# Designing a minibinder for an Iodobacter head-tail joining protein

Our target is the head-tail joining protein from Iodobacter.

Target sequence: MSGMIETLYQAAQRAGLLKIAVWTSSSGASGGSAWVDFRAPDGEILNHFQLNTDYQIHCPLSAMPGISATDQLQIDGIDYRMQAVRAIRDGSELEIRLCKP

Starting minibinder: DIKEAFDAFYLFIDILKRKGKLNPKAFEELFKFVKKFEYLAKKKPEYKEIGKRFRKLFSYLYELYKSGKGEKAKEKLKEASEEFKEIAKLLQ

Folding the sequences together gives this model.
Amino acid sequence: MSGMIETLYQAAQRAGLLKIAVWTSSSGASGGSAWVDFRAPDGEILNHFQLNTDYQIHCPLSAMPGISATDQLQIDGIDYRMQAVRAIRDGSELEIRLCKP
Amino acid sequence: DIKEAFDAFYLFIDILKRKGKLNPKAFEELFKFVKKFEYLAKKKPEYKEIGKRFRKLFSYLYELYKSGKGEKAKEKLKEASEEFKEIAKLLQ
Repeated sequence: MSGMIETLYQAAQRAGLLKIAVWTSSSGASGGSAWVDFRAPDGEILNHFQLNTDYQIHCPLSAMPGISATDQLQIDGIDYRMQAVRAIRDGSELEIRLCKP
Repeated sequence: DIKEAFDAFYLFIDILKRKGKLNPKAFEELFKFVKKFEYLAKKKPEYKEIGKRFRKLFSYLYELYKSGKGEKAKEKLKEASEEFKEIAKLLQ
């Protein structure tokens, strides 16, 4: 299976590079949390590889089972609305584009 | 397979680049990825050149960790970036 992507995110978590995202269903009856790669608009240019222009989170697809675009998502105590939820890397990784509050 | 291992390593480097954190834990995890890659590369002769480039990338990252900051760190980061791009070309 796609265990290499999960292994990567576990390594990134151990290195202190991820943030915890908390999500709840619109009814409040279900939800979860996951360690995610949170991408904010480009305000830190320490290298010259790429510019980050949007709010996004990335994580293994397996990290947020059943997540829906109507769910509530919180990172660092800030509520974000989801614009889009899609699978990338042949379905191994989840990308969620976010609206800032 | 080795393409999946590289993709995972690429994503880790990309996360590290955006977070700007070259801390000891991050280097420990990078060294683990290099070891996994070397193991996978030893299985097939066609991956010999890629393995050598990963070894070179490892040494540049190690020098970056040791030098800390300043012009030496900027130079090593550029060298690491060039090696990373070459590895990506070889895997296409």

Every structure and outcome we discuss is computed, and none has been measured.

## 1. Glu4 to Asn, Phe12 to Trp

With Glu4 to Asn and Phe12 to Trp in its first helix, the binder is predicted to hold the target less firmly. Neither version settles into a reliable position on the target, so we have no contacts to explain the difference. The starting design remains the current lead.

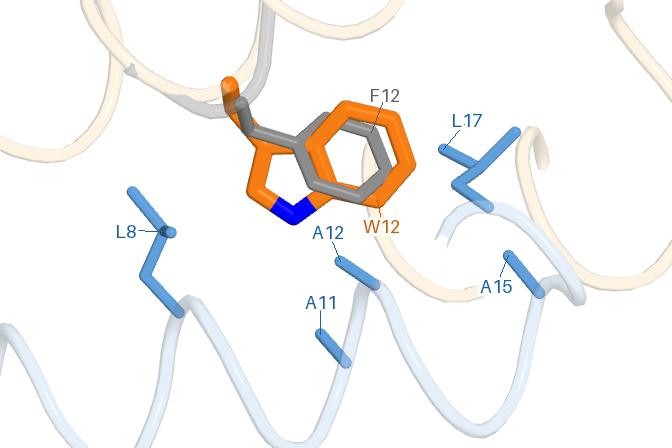
Binder Phe12 to Trp near target Leu8, Ala11, Ala12, Ala15 and Leu17, with the old side chain gray, the new one orange and target residues blue. Each close-up shows one of several predicted models, with close polar atoms joined by dashes; the text counts only contacts that most of the models share.

## 2. Ile15 to Met, Phe58 to Tyr

Against the current lead, Ile15 to Met with Phe58 to Tyr likely wins on binding. Now we have a defined complex. Met15, in the first helix, lies against target Leu8, Tyr9, Ala12 and Asp37, while Tyr58, in the third, makes no lasting contact. A flexible, nonpolar methionine plausibly suits this mostly hydrophobic patch, but we cannot separate the mutations. We keep both.

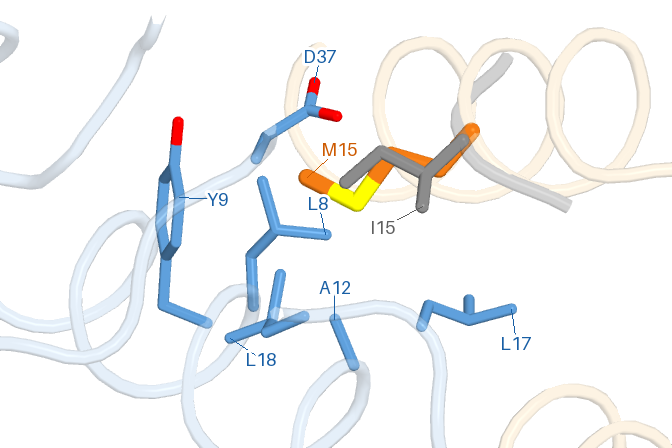
Binder Ile15 to Met among target Leu8, Tyr9, Ala12, Leu17, Leu18 and Asp37.

## 3. Arg18 to Lys, Gly20 to Asp, Glu29 to Tyr

The sequence containing Arg18 to Lys, Gly20 to Asp and Glu29 to Tyr is predicted to bind far more loosely. It no longer docks convincingly. In the current lead, Arg18 forms a salt bridge with target Asp37 and rests against target Arg39, despite their like charges. Glu29 pairs with target Arg14, and Gly20 makes no stable contact. Disturbing both salt bridges may be too much, though any of the mutations could be responsible.

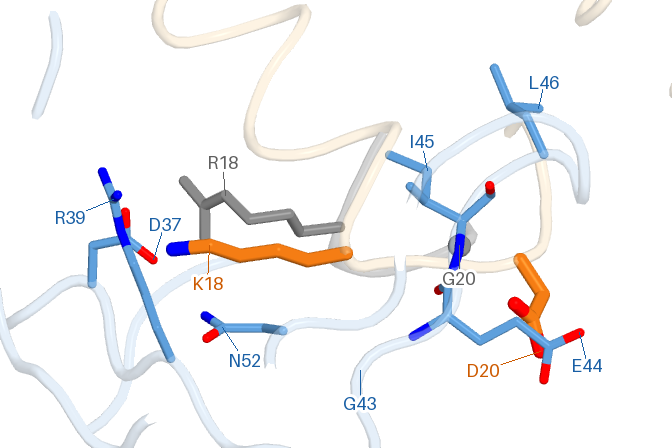
Binder Arg18 to Lys and Gly20 to Asp, overlaid on the earlier pose, near target Asp37, Arg39 and the stretch from Gly43 to Leu46.

## 4. Glu29 to Val

The Glu29 to Val form is predicted to perform worse than the current lead. From the second helix, glutamate touches target Ala11 and forms its salt bridge with Arg14. Short, uncharged valine keeps only Ala11, and binder Phe12 also slips off target Ala11 and Ala15. The charge pair probably helps seat this side of the binder, and we retain Glu29.

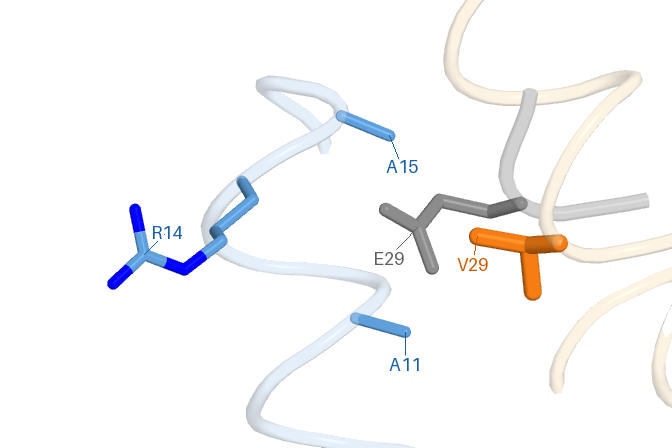
Binder Glu29 to Val beside target Ala11, Arg14 and Ala15.

## 5. Gly20 to Ser

Put simply, Gly20 to Ser should leave this binder sticking about as tightly as before. Neither residue in this loop engages the target consistently, and binder Met15 loses target Ala12 at no evident cost. We stay with glycine.

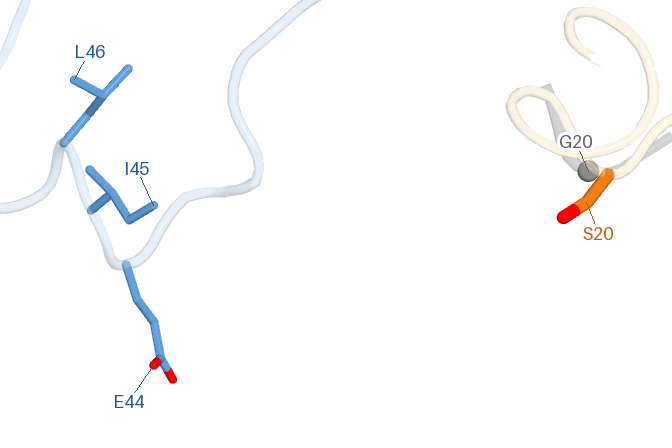
Binder Gly20 to Ser near target Glu44, Ile45 and Leu46.

## 6. Lys25 to Glu

For the binder carrying Lys25 to Glu, predicted association is strongly favored over the current lead. Look at the charges. Lysine, in the second helix, sits against target Arg14, positive beside positive. Glutamate only grazes target Arg14 and Ala15 and forms no salt bridge, so the gain probably comes from relieving repulsion. This becomes the current lead.

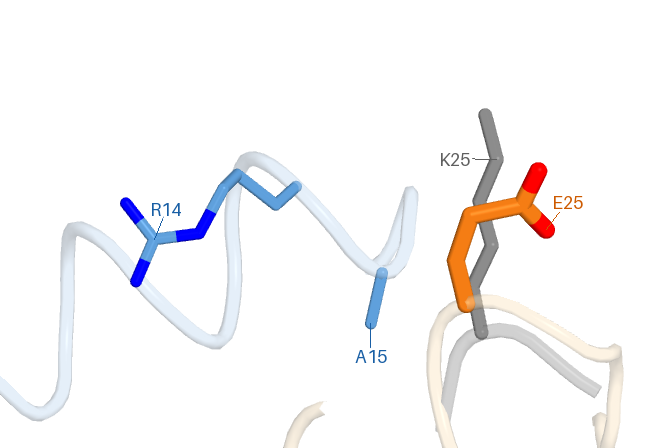
Binder Lys25 to Glu beside target Arg14 and Ala15.

## 7. Lys74 to Phe

With Lys74 to Phe, the modelled binder holds the target less firmly. Neither side chain reaches the target from the fourth helix. Elsewhere, binder Glu25 settles onto target Ala15 and binder Phe33 leaves target Leu8. Any effect is presumably indirect, and we keep lysine.

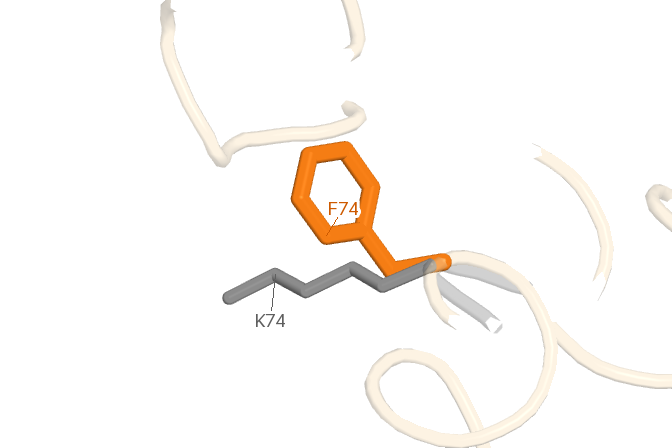
Binder Lys74 to Phe, with no target residue near enough to draw.

## 8. Phe33 to Leu

Against the current lead, Phe33 to Leu likely ties on binding. The ring in the second helix covers target Leu8 and Ala11, whereas leucine just brushes target Met4. Meanwhile, binder Asp7 gains a salt bridge with target Arg89, which may offset the lost packing. Phe33 stays.

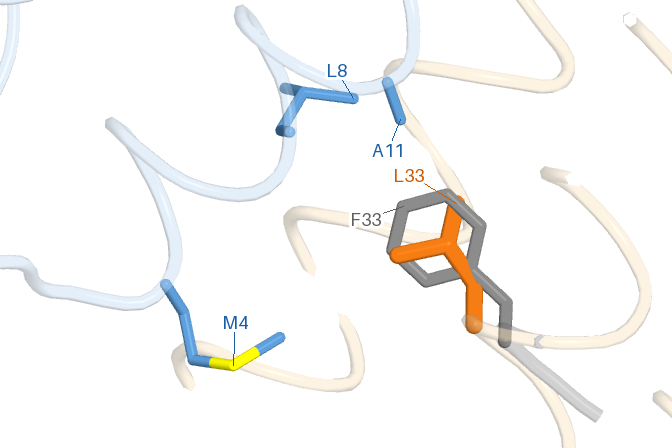
Binder Phe33 to Leu near target Met4, Leu8 and Ala11.

## 9. Asn23 to Ser, Lys36 to Arg

The sequence containing Asn23 to Ser and Lys36 to Arg is expected to bind more loosely. From its loop, Asn23 makes a hydrogen bond to the backbone of target Ala15, and the shorter serine loses it. Arg36 skims target Met4, where lysine had no regular partner. The missing hydrogen bond is a reasonable suspect, but it is not tested alone. We keep neither mutation.

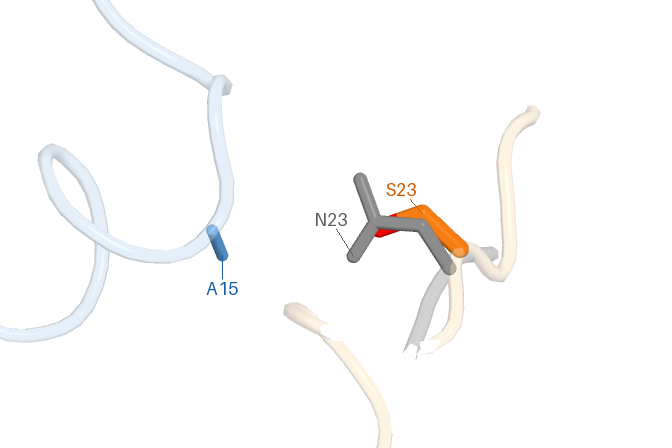
Binder Asn23 to Ser next to target Ala15.

## 10. Phe12 to Trp, Lys19 to Glu, Glu25 to Val

The form with Phe12 to Trp, Lys19 to Glu and Glu25 to Val is predicted to perform worse than the current lead. Phe12 spans target Leu8, Ala11, Ala12, Ala15 and Leu17, and tryptophan gives up Ala15. Glu19 still touches target Leu17, but loses lysine's salt bridge to Asp37 and hydrogen bond to the Phe38 backbone. It also brings a negative charge toward an acidic residue.

Val25 lies closer against target Arg14 and Ala15, and binder Glu4 and Phe33 gain contacts at target Met4. These gains apparently fail to compensate, and the current lead stands.

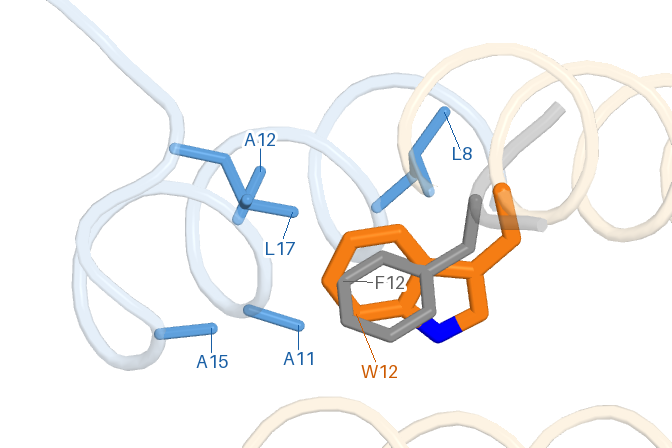
Binder Phe12 to Trp against target Leu8, Ala11, Ala12, Ala15 and Leu17.

## 11. Ala8 to Leu, Glu75 to Lys

Together, Ala8 to Leu and Glu75 to Lys are predicted to make the binder stick less tightly. In the first helix, leucine rests on target Met4 and Leu8, which alanine scarcely reaches, but binder Phe33 loses target Leu8. Position 75 stays clear of the target. We cannot tell which mutation is costly, and both are dropped.

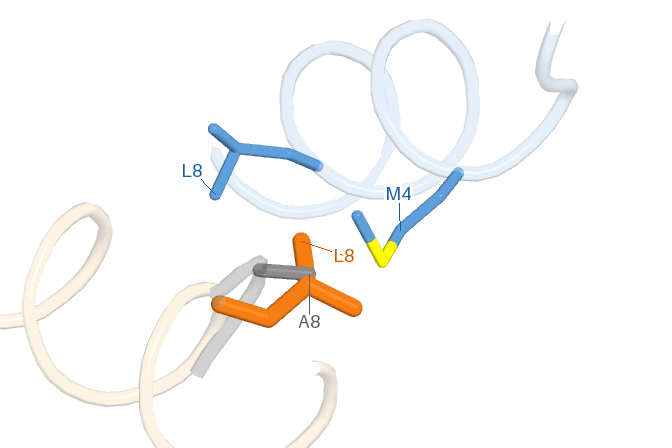
Binder Ala8 to Leu facing target Met4 and Leu8.

## 12. Leu16 to Ile

For the binder carrying Leu16 to Ile, computed association is disfavored relative to the current lead. Both side chains meet target Leu17, but binder Met15 now loses target Ala12. That same loss was harmless in trial 5, so it is an incomplete explanation. Isoleucine branches close to the backbone and may sit less comfortably in this helix. We keep leucine.

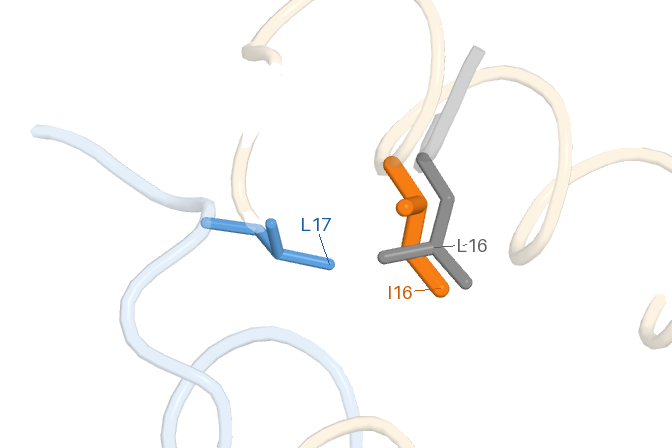
Binder Leu16 to Ile beside target Leu17.

## 13. Leu11 to Phe

With Leu11 to Phe, the binder is predicted to hold the target much less firmly. Leucine touches both target Leu8 and Arg89, and phenylalanine keeps only Arg89. One helical turn along, binder Met15 also leaves target Leu8, picking up Leu17. The rigid ring seems to upset the packing around target Leu8, so Leu11 stays.

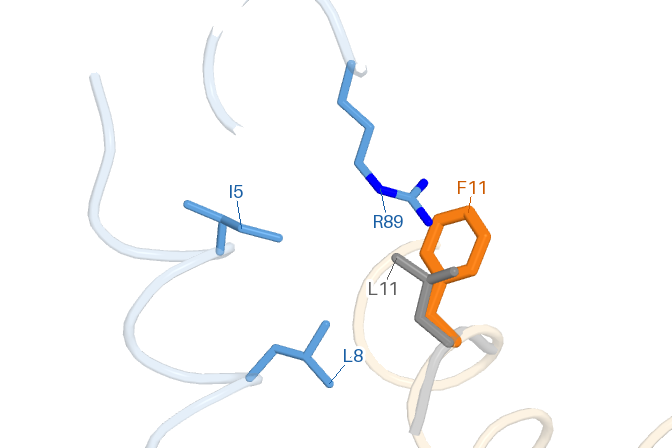
Binder Leu11 to Phe near target Ile5, Leu8 and Arg89.

## 14. Ala8 to Leu, Lys36 to Arg, Tyr60 to Lys

Against the current lead, the combination of Ala8 to Leu, Lys36 to Arg and Tyr60 to Lys likely loses on binding. The new leucine reaches target Met4, Ile5 and Leu8, while positions 36 and 60 make no persistent contact. But binder Glu4 loses target Met4, Leu11 loses target Arg89, and Met15 loses target Leu8. The first helix may be sitting differently, and we discard the set.

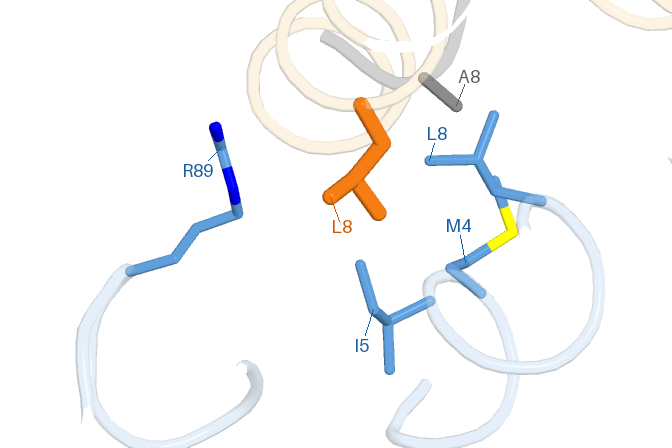
Binder Ala8 to Leu with target Met4, Ile5, Leu8 and Arg89.

## 15. Phe12 to Asp

The sequence containing Phe12 to Asp is predicted to bind far more loosely. We lose any dependable docking arrangement. Remember that the ring covers a nonpolar surface running from target Leu8 to Leu17. Aspartate would leave much of it uncovered and bury a charge without a partner. We keep Phe12.

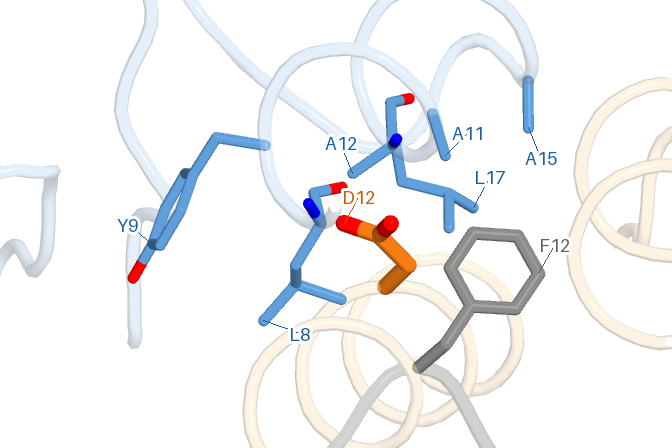
Binder Phe12 to Asp, overlaid on the earlier pose, with target Leu8, Tyr9, Ala11, Ala12, Ala15 and Leu17.

## 16. Phe12 to Trp

The form with Phe12 to Trp alone is predicted to perform far worse than the current lead. Again, no convincing complex emerges, so being aromatic appears insufficient. The larger ring may fit poorly against the target's alanines, although it does dock alongside the other mutations of trial 10. Phenylalanine stays.

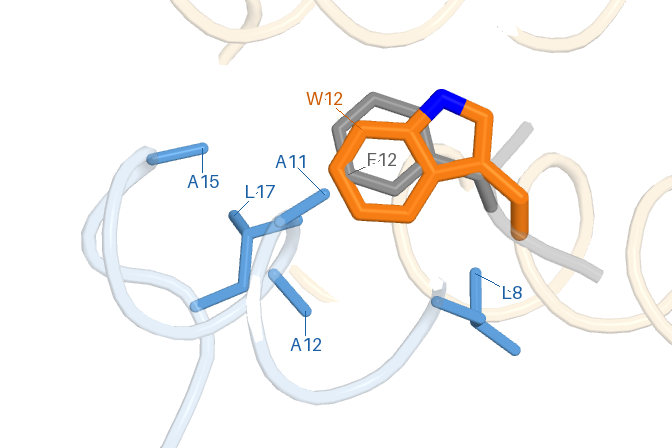
Binder Phe12 to Trp at the patch formed by target Leu8, Ala11, Ala12, Ala15 and Leu17.

## 17. Ala8 to Ser, Phe12 to Val, Lys32 to Arg

Ala8 to Ser, Phe12 to Val and Lys32 to Arg are together expected to make the binder stick much less tightly. Its placement becomes uncertain. Valine is probably too small to replace the ring, serine brings a polar group toward target Met4 and Leu8, and arginine preserves a positive charge near target Arg14. The earlier trials make position 12 our main suspect, without proving it. We keep none of these.

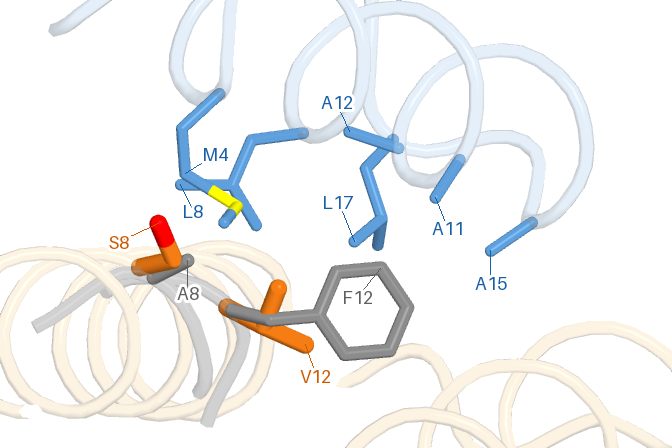
Binder Phe12 to Val and Ala8 to Ser near target Met4, Leu8, Ala11, Ala12, Ala15 and Leu17.

## 18. Ala8 to Leu, Asp14 to Glu, Leu40 to Ala

For the binder carrying Ala8 to Leu, Asp14 to Glu and Leu40 to Ala, predicted association is favored over the current lead. The new leucine nestles against target Met4, Thr7 and Leu8. Binder Asp7 gains target Met4, while binder Phe33 loses target Leu8. Positions 14 and 40 have no lasting target contact before or after.

The extra packing may help, but this leucine also appears in trials 11 and 14, which both lose, so its companions seem to matter. We carry the whole set forward.

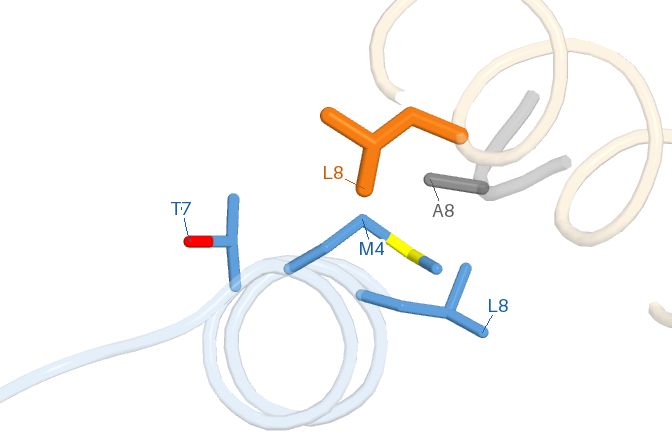
Binder Ala8 to Leu against target Met4, Thr7 and Leu8.

## 19. Glu4 to Leu, Leu11 to Glu, Lys19 to Gly

With Glu4 to Leu, Leu11 to Glu and Lys19 to Gly, the modelled binder holds the target less firmly. Leu4 still touches target Met4, though binder Asp7 no longer does. Glu11 keeps target Leu8 and Arg89, adding a salt bridge to the latter. Gly19 abandons lysine's bonds to target Asp37 and Phe38 and hardly reaches Leu17. The new charge pair seemingly cannot cover the losses, and the current lead stands.

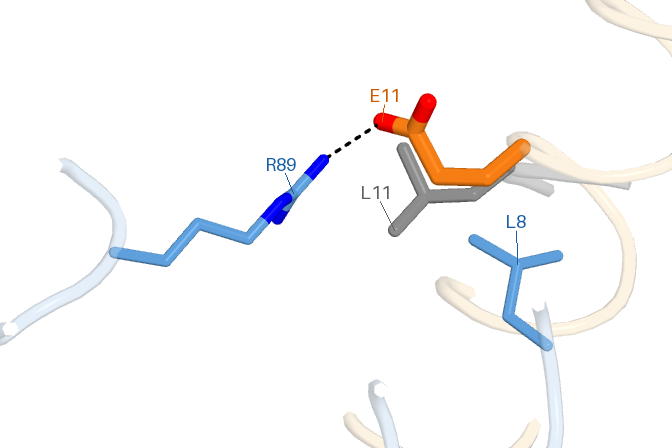
Binder Leu11 to Glu beside target Leu8 and Arg89.

## What this target wants

Our best design comes from trial 18. It carries Ala8 to Leu, Asp14 to Glu, Ile15 to Met, Lys25 to Glu, Leu40 to Ala and Phe58 to Tyr. Its interface is modelled with confidence, and it is predicted to bind far better than the starting design.

Final sequence: DIKEAFDLFYLFIEMLKRKGKLNPEAFEELFKFVKKFEYAAKKKPEYKEIGKRFRKLYSYLYELYKSGKGEKAKEKLKEASEEFKEIAKLLQ

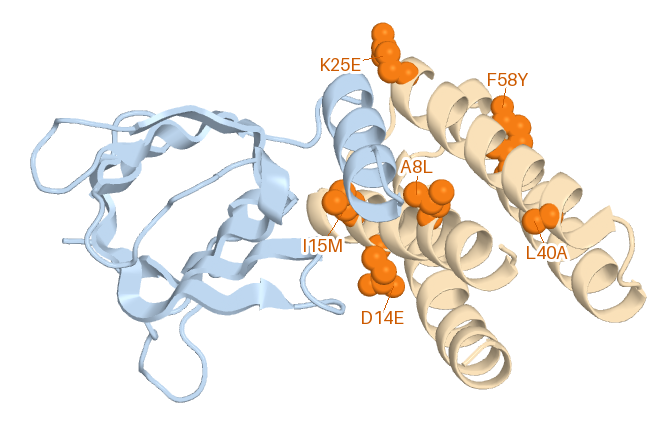
The final complex, with the target pale blue, the binder pale orange and side chains that differ from the start as orange spheres.

The predictions favor a closely fitted nonpolar face on the binder's first helix, covering target Leu8, Ala11, Ala12, Ala15 and Leu17. Shape matters here, with phenylalanine preferred at binder position 12 and leucine at 11 and 16. Binder Met15 and Leu8 extend that face, although neither is tested alone.

Around it, the predictions favor complementary polar groups: binder Arg18 and Lys19 toward target Asp37, Asn23 toward the target Ala15 backbone, and Glu29 toward target Arg14. Of these, only Glu29 is tested by itself. At binder position 25, also near target Arg14, glutamate is strongly preferred to lysine.

They argue against that lysine, against a ring at binder position 11, against making position 12 charged or bulkier, and against trading established salt bridges for extra packing.